# Designing a minibinder against a bacterial BON domain-containing protein

A phenylalanine next to the end of the target chain was the site's most distinctive residue, offering a large aromatic ring on a proline-rich tail. The target was a bacterial BON domain-containing protein, and the binder was a helical minibinder of 91 residues.

Target sequence: MSRKKDLSIAPFKNESECLQINGLTIENRLDRVSLYGSLDITRDKEGLEKAAKLKEIVDSVVAAMTGEELPDKVEVEQPDTVKNPFA

Starting binder: SELARILAEELLERFYKDPAVVEYIKKLINKFGMSINRALDYAVRLGLKQFVKDYEKENGEKSLSPREKREIVQKVLKAVKNSPELIAKLQ

Computed backbone of the complex, before any changes:
Amino acid sequence: MSRKKDLSIAPFKNESECLQINGLTIENRLDRVSLYGSLDITRDKEGLEKAAKLKEIVDSVVAAMTGEELPDKVEVEQPDTVKNPFA
Amino acid sequence: SELARILAEELLERFYKDPAVVEYIKKLINKFGMSINRALDYAVRLGLKQFVKDYEKENGEKSLSPREKREIVQKVLKAVKNSPELIAKLQ
Repeated sequence: MSRKKDLSIAPFKNESECLQINGLTIENRLDRVSLYGSLDITRDKEGLEKAAKLKEIVDSVVAAMTGEELPDKVEVEQPDTVKNPFA
Repeated sequence: SELARILAEELLERFYKDPAVVEYIKKLINKFGMSINRALDYAVRLGLKQFVKDYEKENGEKSLSPREKREIVQKVLKAVKNSPELIAKLQ
């Protein structure tokens, strides 16, 4: 099964893979996968294709995490602890 | 709409000219580990959210539709990602 080059990321294996589904960006990293931006999944065949693509990516992330020992929680400082320069 | 255009231009002005905005984006990258693209996306959305909040507080009603907000975000992100001067400051 070798369909991989144009379809997916190898979750948590590199800092370089990036996919886009319209306005949604999916960035691979060693310690996280970041999903940001926006995506409309319209109630039509194109929307179904986008939903299926997103599901496939999230399933691969889950599969990668299921195969390893994980901490209960990683403490990560959030950006909202820094003064909002637009306020 | 006219308000959407004004807010987009004001937001762009802050990215190009406000050192506090540039320093904030650098913190998103350096302290919080964001890619440049993610940090720009985060900052544009934060800025628009704040501007809309301030306008609505002063005027007591909604200012922009969801579609207008998405269009502003897309326009501002496109401009800032294609600004060599801004990108250079973030390196």

At the start, the binder's first three helices surrounded that phenylalanine, target Phe86. Helix 2 followed the target's tail back to Glu77, while the next loop and helix 3 met the strands carrying target Glu27, Ser34 and Tyr36.

All structures and binding effects here were computed, not measured, and may be mistaken. Each step mutated the current lead, the best design up to that point.

## 1. Arg14 to Phe

Mutating Arg14 to Phe in helix 1 left the ranking about the same, and the starting design stayed the current lead. Phenylalanine kept the contact with target Phe86 but gave up arginine's hydrogen bond to the backbone of target Pro85, suggesting that this bond was dispensable.

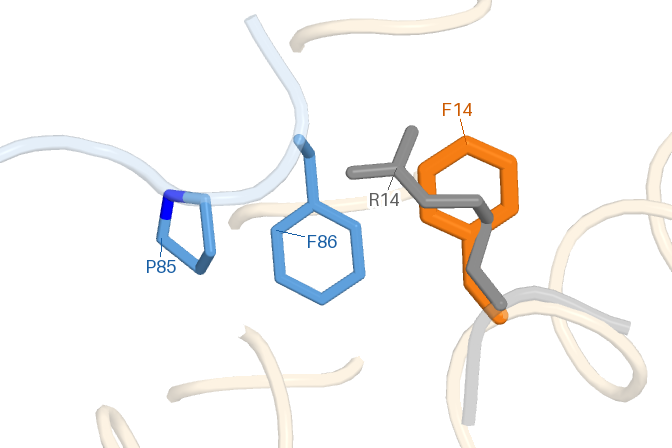
Arg14 to Phe beside target Pro85 and Phe86, with the old side chain gray, the new one orange and target residues blue. These views use one predicted model apiece and draw its polar contacts as dashes; the text goes by what most predictions agree on, which may be fewer bonds.

## 2. Met34 to Glu

Met34 to Glu, in the loop after helix 2, was predicted to be neutral and was not kept. A glancing contact with target Pro79 gave way to a salt bridge with target Arg29. The cost of drawing charged groups out of water may have offset their attraction.

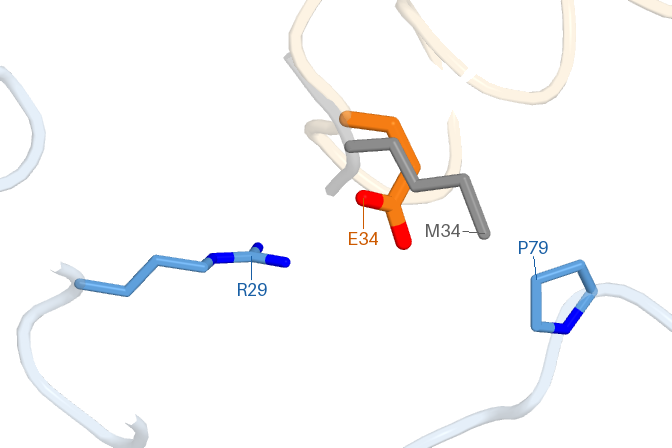
Met34 to Glu, with target Arg29 and Pro79.

## 3. Leu11 to Asp, Ala20 to Leu, Val21 to Asn and Lys31 to His

Together, these mutations in helices 1 and 2 ranked lower and were dropped. Position 11 lost target Phe86, position 21 lost target Pro85, and position 20 still only grazed that proline. His31 made a hydrogen bond to target Glu77 in place of a salt bridge. Binder Arg14 also let go of the tail, and Tyr24 left target Val82.

Polar side chains probably suited the tail's nonpolar rings poorly, though no single mutation could be blamed.

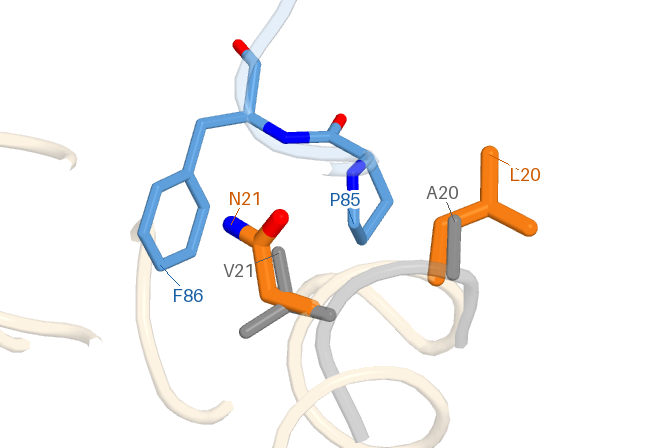
Val21 to Asn and Ala20 to Leu, with target Pro85 and Phe86.

## 4. Arg38 to Tyr

With Arg38 changed to Tyr in helix 3, the design was predicted to bind better and became the current lead. Both residues rested against target Ser34 and Tyr36, but arginine's hydrogen bond to Ser34 disappeared and a backbone hydrogen bond to Tyr36 appeared. A neutral ring may have fitted this strand surface better than a flexible, positive side chain.

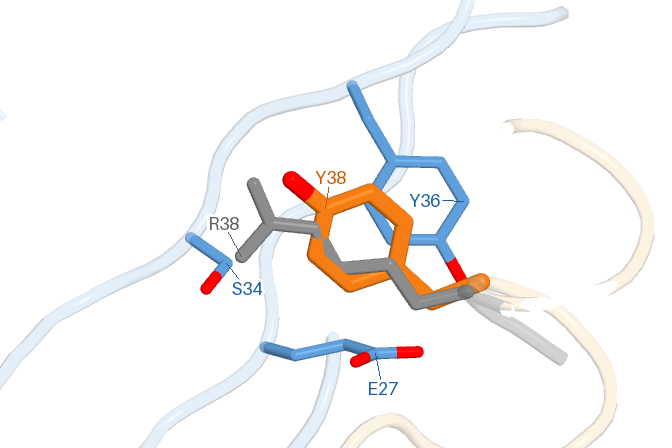
Arg38 to Tyr, with target Glu27, Ser34 and Tyr36.

## 5. Phe32 to Ala, Asp41 to Ala, Tyr42 to Trp and Leu46 to Ile

This combination in helices 2 and 3 ranked far lower and was discarded. Binder Phe32 and Tyr42 had flanked target Pro79, Asp41 had met target Tyr36, and Leu46 had touched target Asn84 and Phe86. The variant could not be placed reliably on the target, so its contacts offered no explanation.

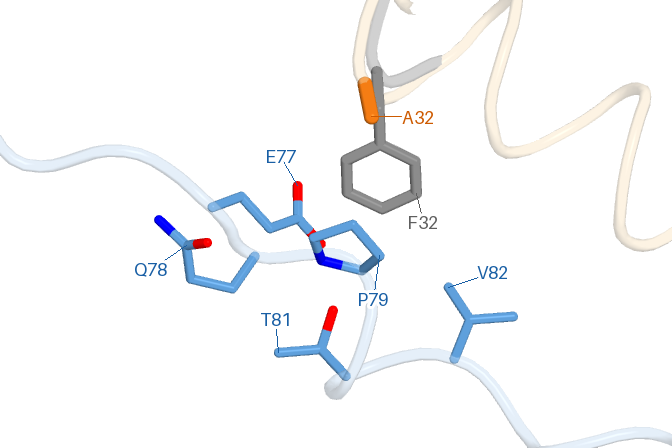
Phe32 to Ala, overlaid on the earlier design's pose, with target Glu77, Gln78, Pro79 and Val82.

## 6. Phe32 to Ala

On its own, Phe32 to Ala at the end of helix 2 was expected to enhance affinity, and it was carried forward. The ring had lain against target Glu77, Gln78, Pro79 and Val82. Without it, binder Ala32 and Gly33 formed backbone hydrogen bonds to target Arg32, and binder Tyr24 reached target Lys83. Binder Lys31 traded its salt bridge with target Glu77 for simple contact.

Removing bulk probably let the backbone settle closer. The drop in step 5 evidently required at least one of the other mutations.

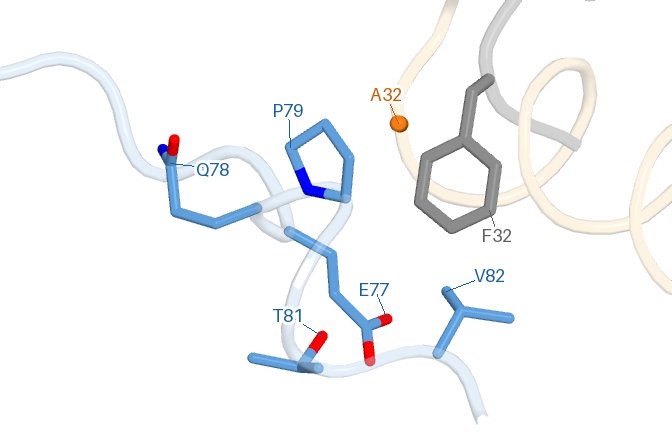
Phe32 to Ala, with target Glu77, Gln78, Pro79 and Val82.

## 7. Leu28 to Ile

Leu28 to Ile in helix 2 was predicted to be harmless but no help, so leucine stayed. Isoleucine kept the contact with target Pro79 and also reached target Val82. Either hydrophobic shape seemed adequate for this stretch of the tail.

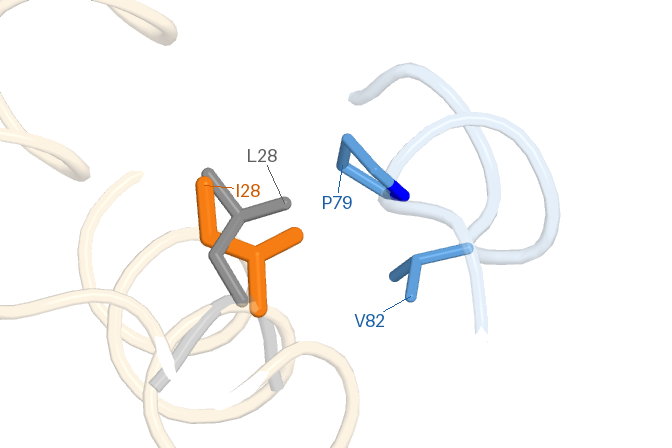
Leu28 to Ile, with target Pro79 and Val82.

## 8. Lys27 to Glu, Ala32 to Phe, Tyr38 to Arg and Ser83 to Asp

The variant with these mutations was predicted to bind far worse and was set aside. Binder Phe32 regained its tail contacts and Lys31 its salt bridge, but Gly33 lost its backbone hydrogen bond to target Arg32. Binder Arg38 bonded to target Ser34 again, while bringing a like charge near target Arg32. Binder position 27 still touched target Val82, and position 83 had no lasting contact.

Undoing both earlier gains was the likeliest cause, although the new acidic residues may have contributed.

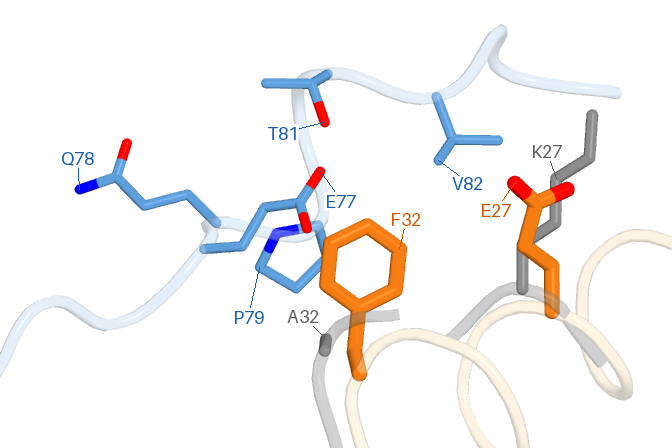
Ala32 to Phe and Lys27 to Glu, with target Glu77, Gln78, Pro79 and Val82.

## 9. Asn37 to Gln

Lengthening Asn37 to Gln in helix 3 was expected to reduce affinity, and asparagine was retained. Both amides only brushed target Glu27 and Tyr36, but binder Gly33 again lost its bond to target Arg32. The longer side chain may have nudged the neighboring loop out of position.

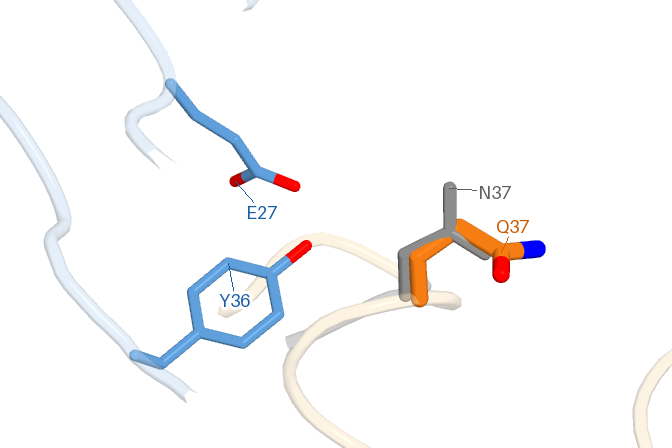
Asn37 to Gln, with target Glu27 and Tyr36.

## 10. Ser35 to Asp

Ser35 to Asp, in that same loop, ranked far lower and was rejected. Serine had formed a hydrogen bond with target Glu27, whereas the variant had no dependable modelled position. Aspartate would replace a hydrogen bond donor with a negative charge facing another, a plausible reason for so large a drop.

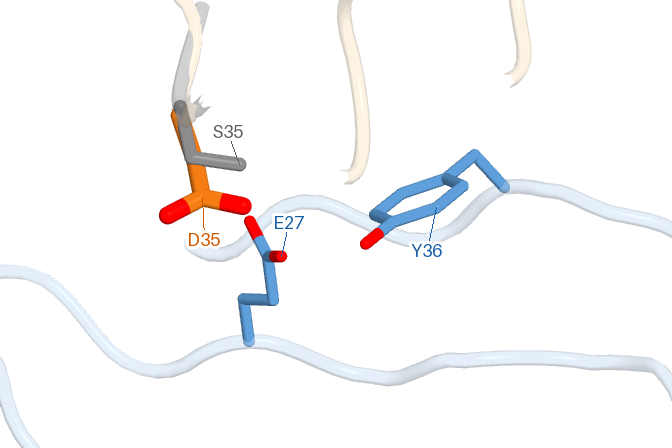
Ser35 to Asp, overlaid on the earlier design's pose, with target Glu27 and Tyr36.

## 11. Leu11 to Val

Shortening Leu11 to Val in helix 1 made little difference to predicted binding, and the current lead stood. Valine no longer held steady contact with target Phe86. Losing that contact was therefore unlikely to explain step 3 by itself.

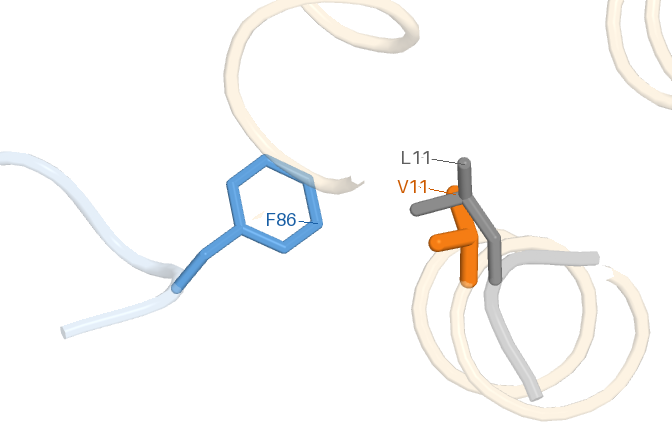
Leu11 to Val, with target Phe86.

## 12. Lys27 to Ile, Leu46 to Val, Ile72 to Val and Lys81 to Arg

This set ranked higher, and all four mutations entered the current lead. In helix 2, Ile27 met target Val82 as lysine had, now with a wholly nonpolar side chain. In helix 3, Val46 only skimmed target Asn84 and Phe86, where leucine had made fuller contact. In helix 4, position 72 stayed off the interface and Arg81 just reached target Tyr36.

Elsewhere, the backbones of binder Lys31 and target Glu77 formed a hydrogen bond, while binder Arg70 lost a salt bridge to target Asp40. The tail may have seated better, but no mutation could be credited individually.

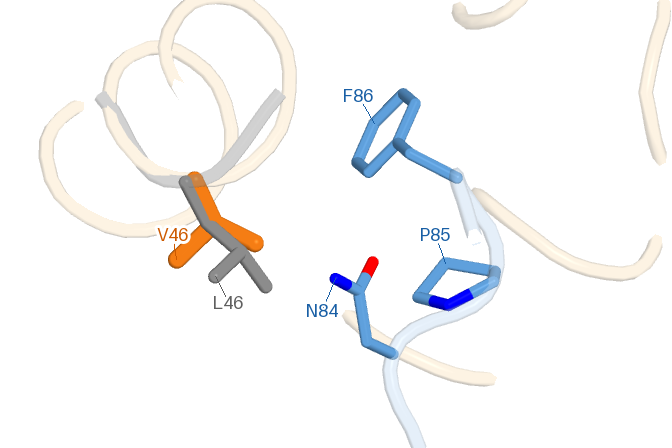
Leu46 to Val, with target Asn84, Pro85 and Phe86.

## 13. Ala43 to Ser

Ala43 to Ser in helix 3 ranked about level with the current lead and was not adopted. Both small residues sat at the fringe of target Phe86, and the added hydroxyl found no partner on the target.

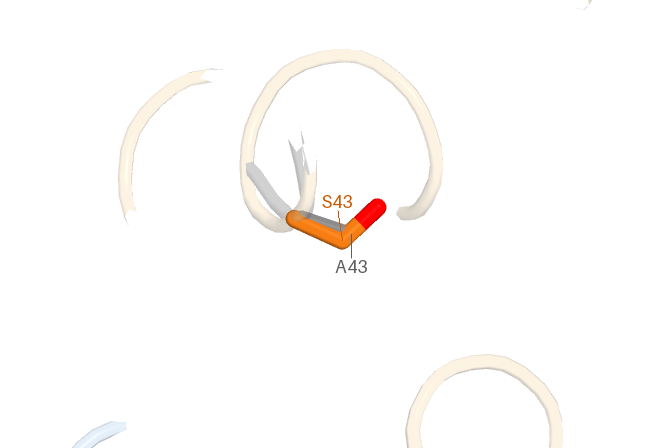
Ala43 to Ser, with no target residue near enough to be drawn.

## 14. Arg14 to His

Predicted affinity hardly moved when Arg14 was changed to His, so arginine remained. Like phenylalanine in step 1, histidine stayed against target Phe86 without bonding to the backbone of target Pro85. That hydrogen bond again appeared to add little.

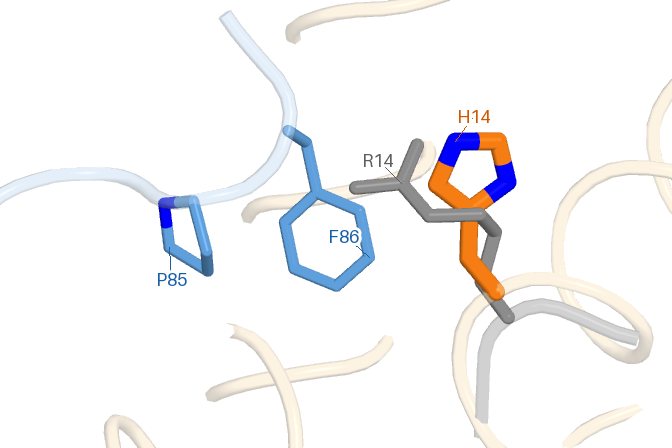
Arg14 to His, with target Pro85 and Phe86.

## 15. Val46 to Phe

Enlarging Val46 to Phe in helix 3 was predicted to be harmful, and valine was kept. The ring made fuller contact with target Asn84 and Phe86, and binder Asn37 gained a hydrogen bond to target Tyr36. However, binder Tyr24 left target Lys83, and the backbone bonds from binder Lys31 to target Glu77 and from Gly33 to target Arg32 vanished. Local bulk probably shifted the fit along the whole interface.

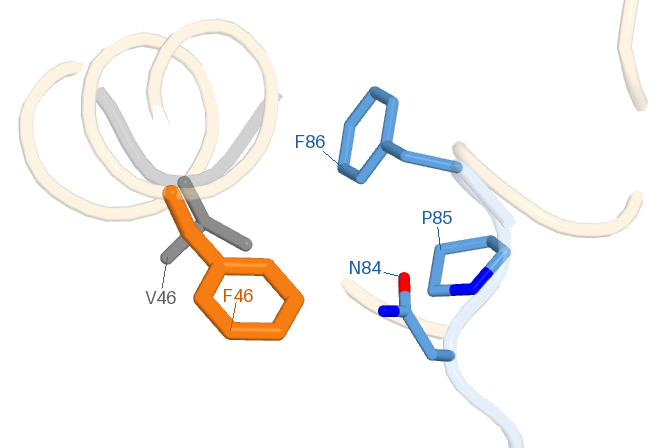
Val46 to Phe, with target Asn84, Pro85 and Phe86.

## 16. Tyr38 to Asp

After Tyr38 was changed to Asp, the design was predicted to bind far worse and went no further. Tyrosine had covered target Ser34 and Tyr36, and no trustworthy arrangement emerged for the variant. A short carboxylate would cover less of that surface and might be repelled by nearby target Glu27.

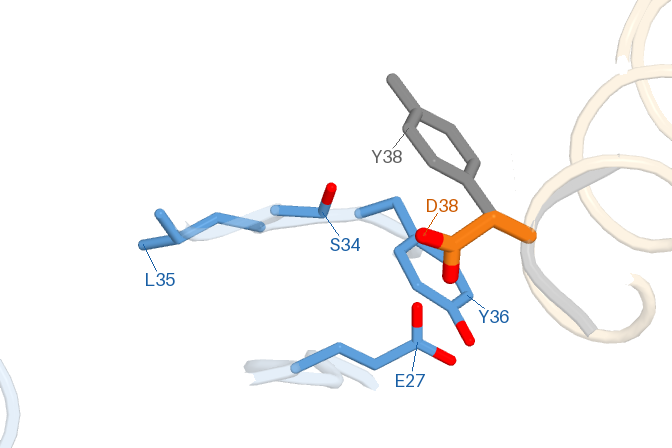
Tyr38 to Asp, overlaid on the earlier design's pose, with target Glu27, Ser34 and Tyr36.

## 17. Met34 to Tyr

The loop mutation Met34 to Tyr ranked lower, leaving the current lead unchanged. Methionine by now rested against target Pro79, and tyrosine did too, so the contacts did not explain the result. Since flexible glutamate had been tolerated earlier, a rigid ring may have been harder to accommodate.

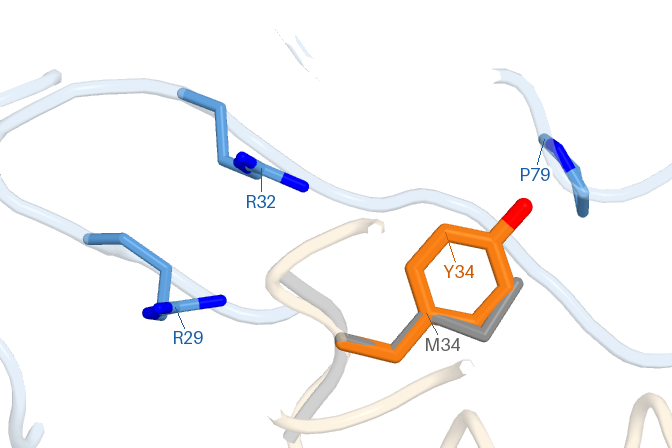
Met34 to Tyr, with target Arg29, Arg32 and Pro79.

## The final design

The best design came from step 12 and ranked far higher than the start, with a confidently predicted interface. It carried Lys27 to Ile, Phe32 to Ala, Arg38 to Tyr, Leu46 to Val, Ile72 to Val and Lys81 to Arg.

Final binder: SELARILAEELLERFYKDPAVVEYIKILINKAGMSINYALDYAVRVGLKQFVKDYEKENGEKSLSPREKREVVQKVLKAVRNSPELIAKLQ

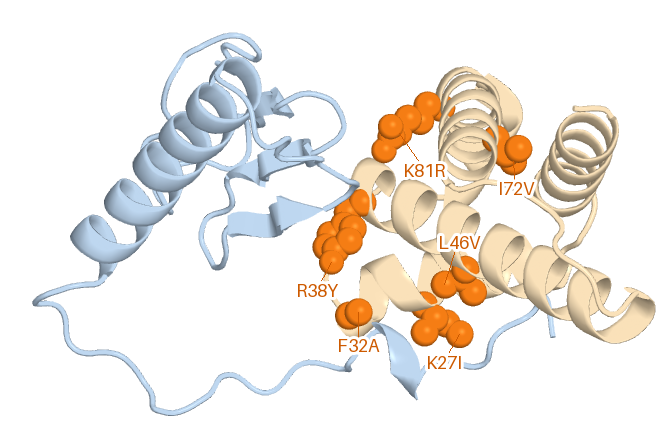
The final complex, with the target pale blue, the binder pale orange and side chains that differ from the start as orange spheres.

## What this target wanted from a binder

Near the target's strands, the predictions favored a closely fitting backbone. Small Ala32 and Gly33 on the binder bonded to target Arg32, Ser35 offered a hydrogen bond to target Glu27, and neutral, aromatic Tyr38 covered target Ser34 and Tyr36.

Along the tail, the favored design presented a largely hydrophobic surface. Binder Leu28, Met34 and Tyr42 met target Pro79, while Tyr24 and Ile27 met target Val82. Binder Phe15, Val21 and Phe51 enclosed target Phe86, beside a hydrogen bond from Gln50 to target Asn84. Most of these were never mutated alone, so their roles were inferred from the modelled contacts. Binder positions 11, 14, 28 and 43 tolerated the single mutations tried.

The predictions argued most strongly against aspartate at binder positions 35 and 38. They also disfavored aromatic bulk at 32, 34 and 46, a longer amide at 37 and, less certainly, polar residues at 11 and 21. Extra salt bridges or fuller side-chain contact did not reliably help, whereas variants seen to lose the backbone bond from binder Gly33 to target Arg32 consistently ranked lower.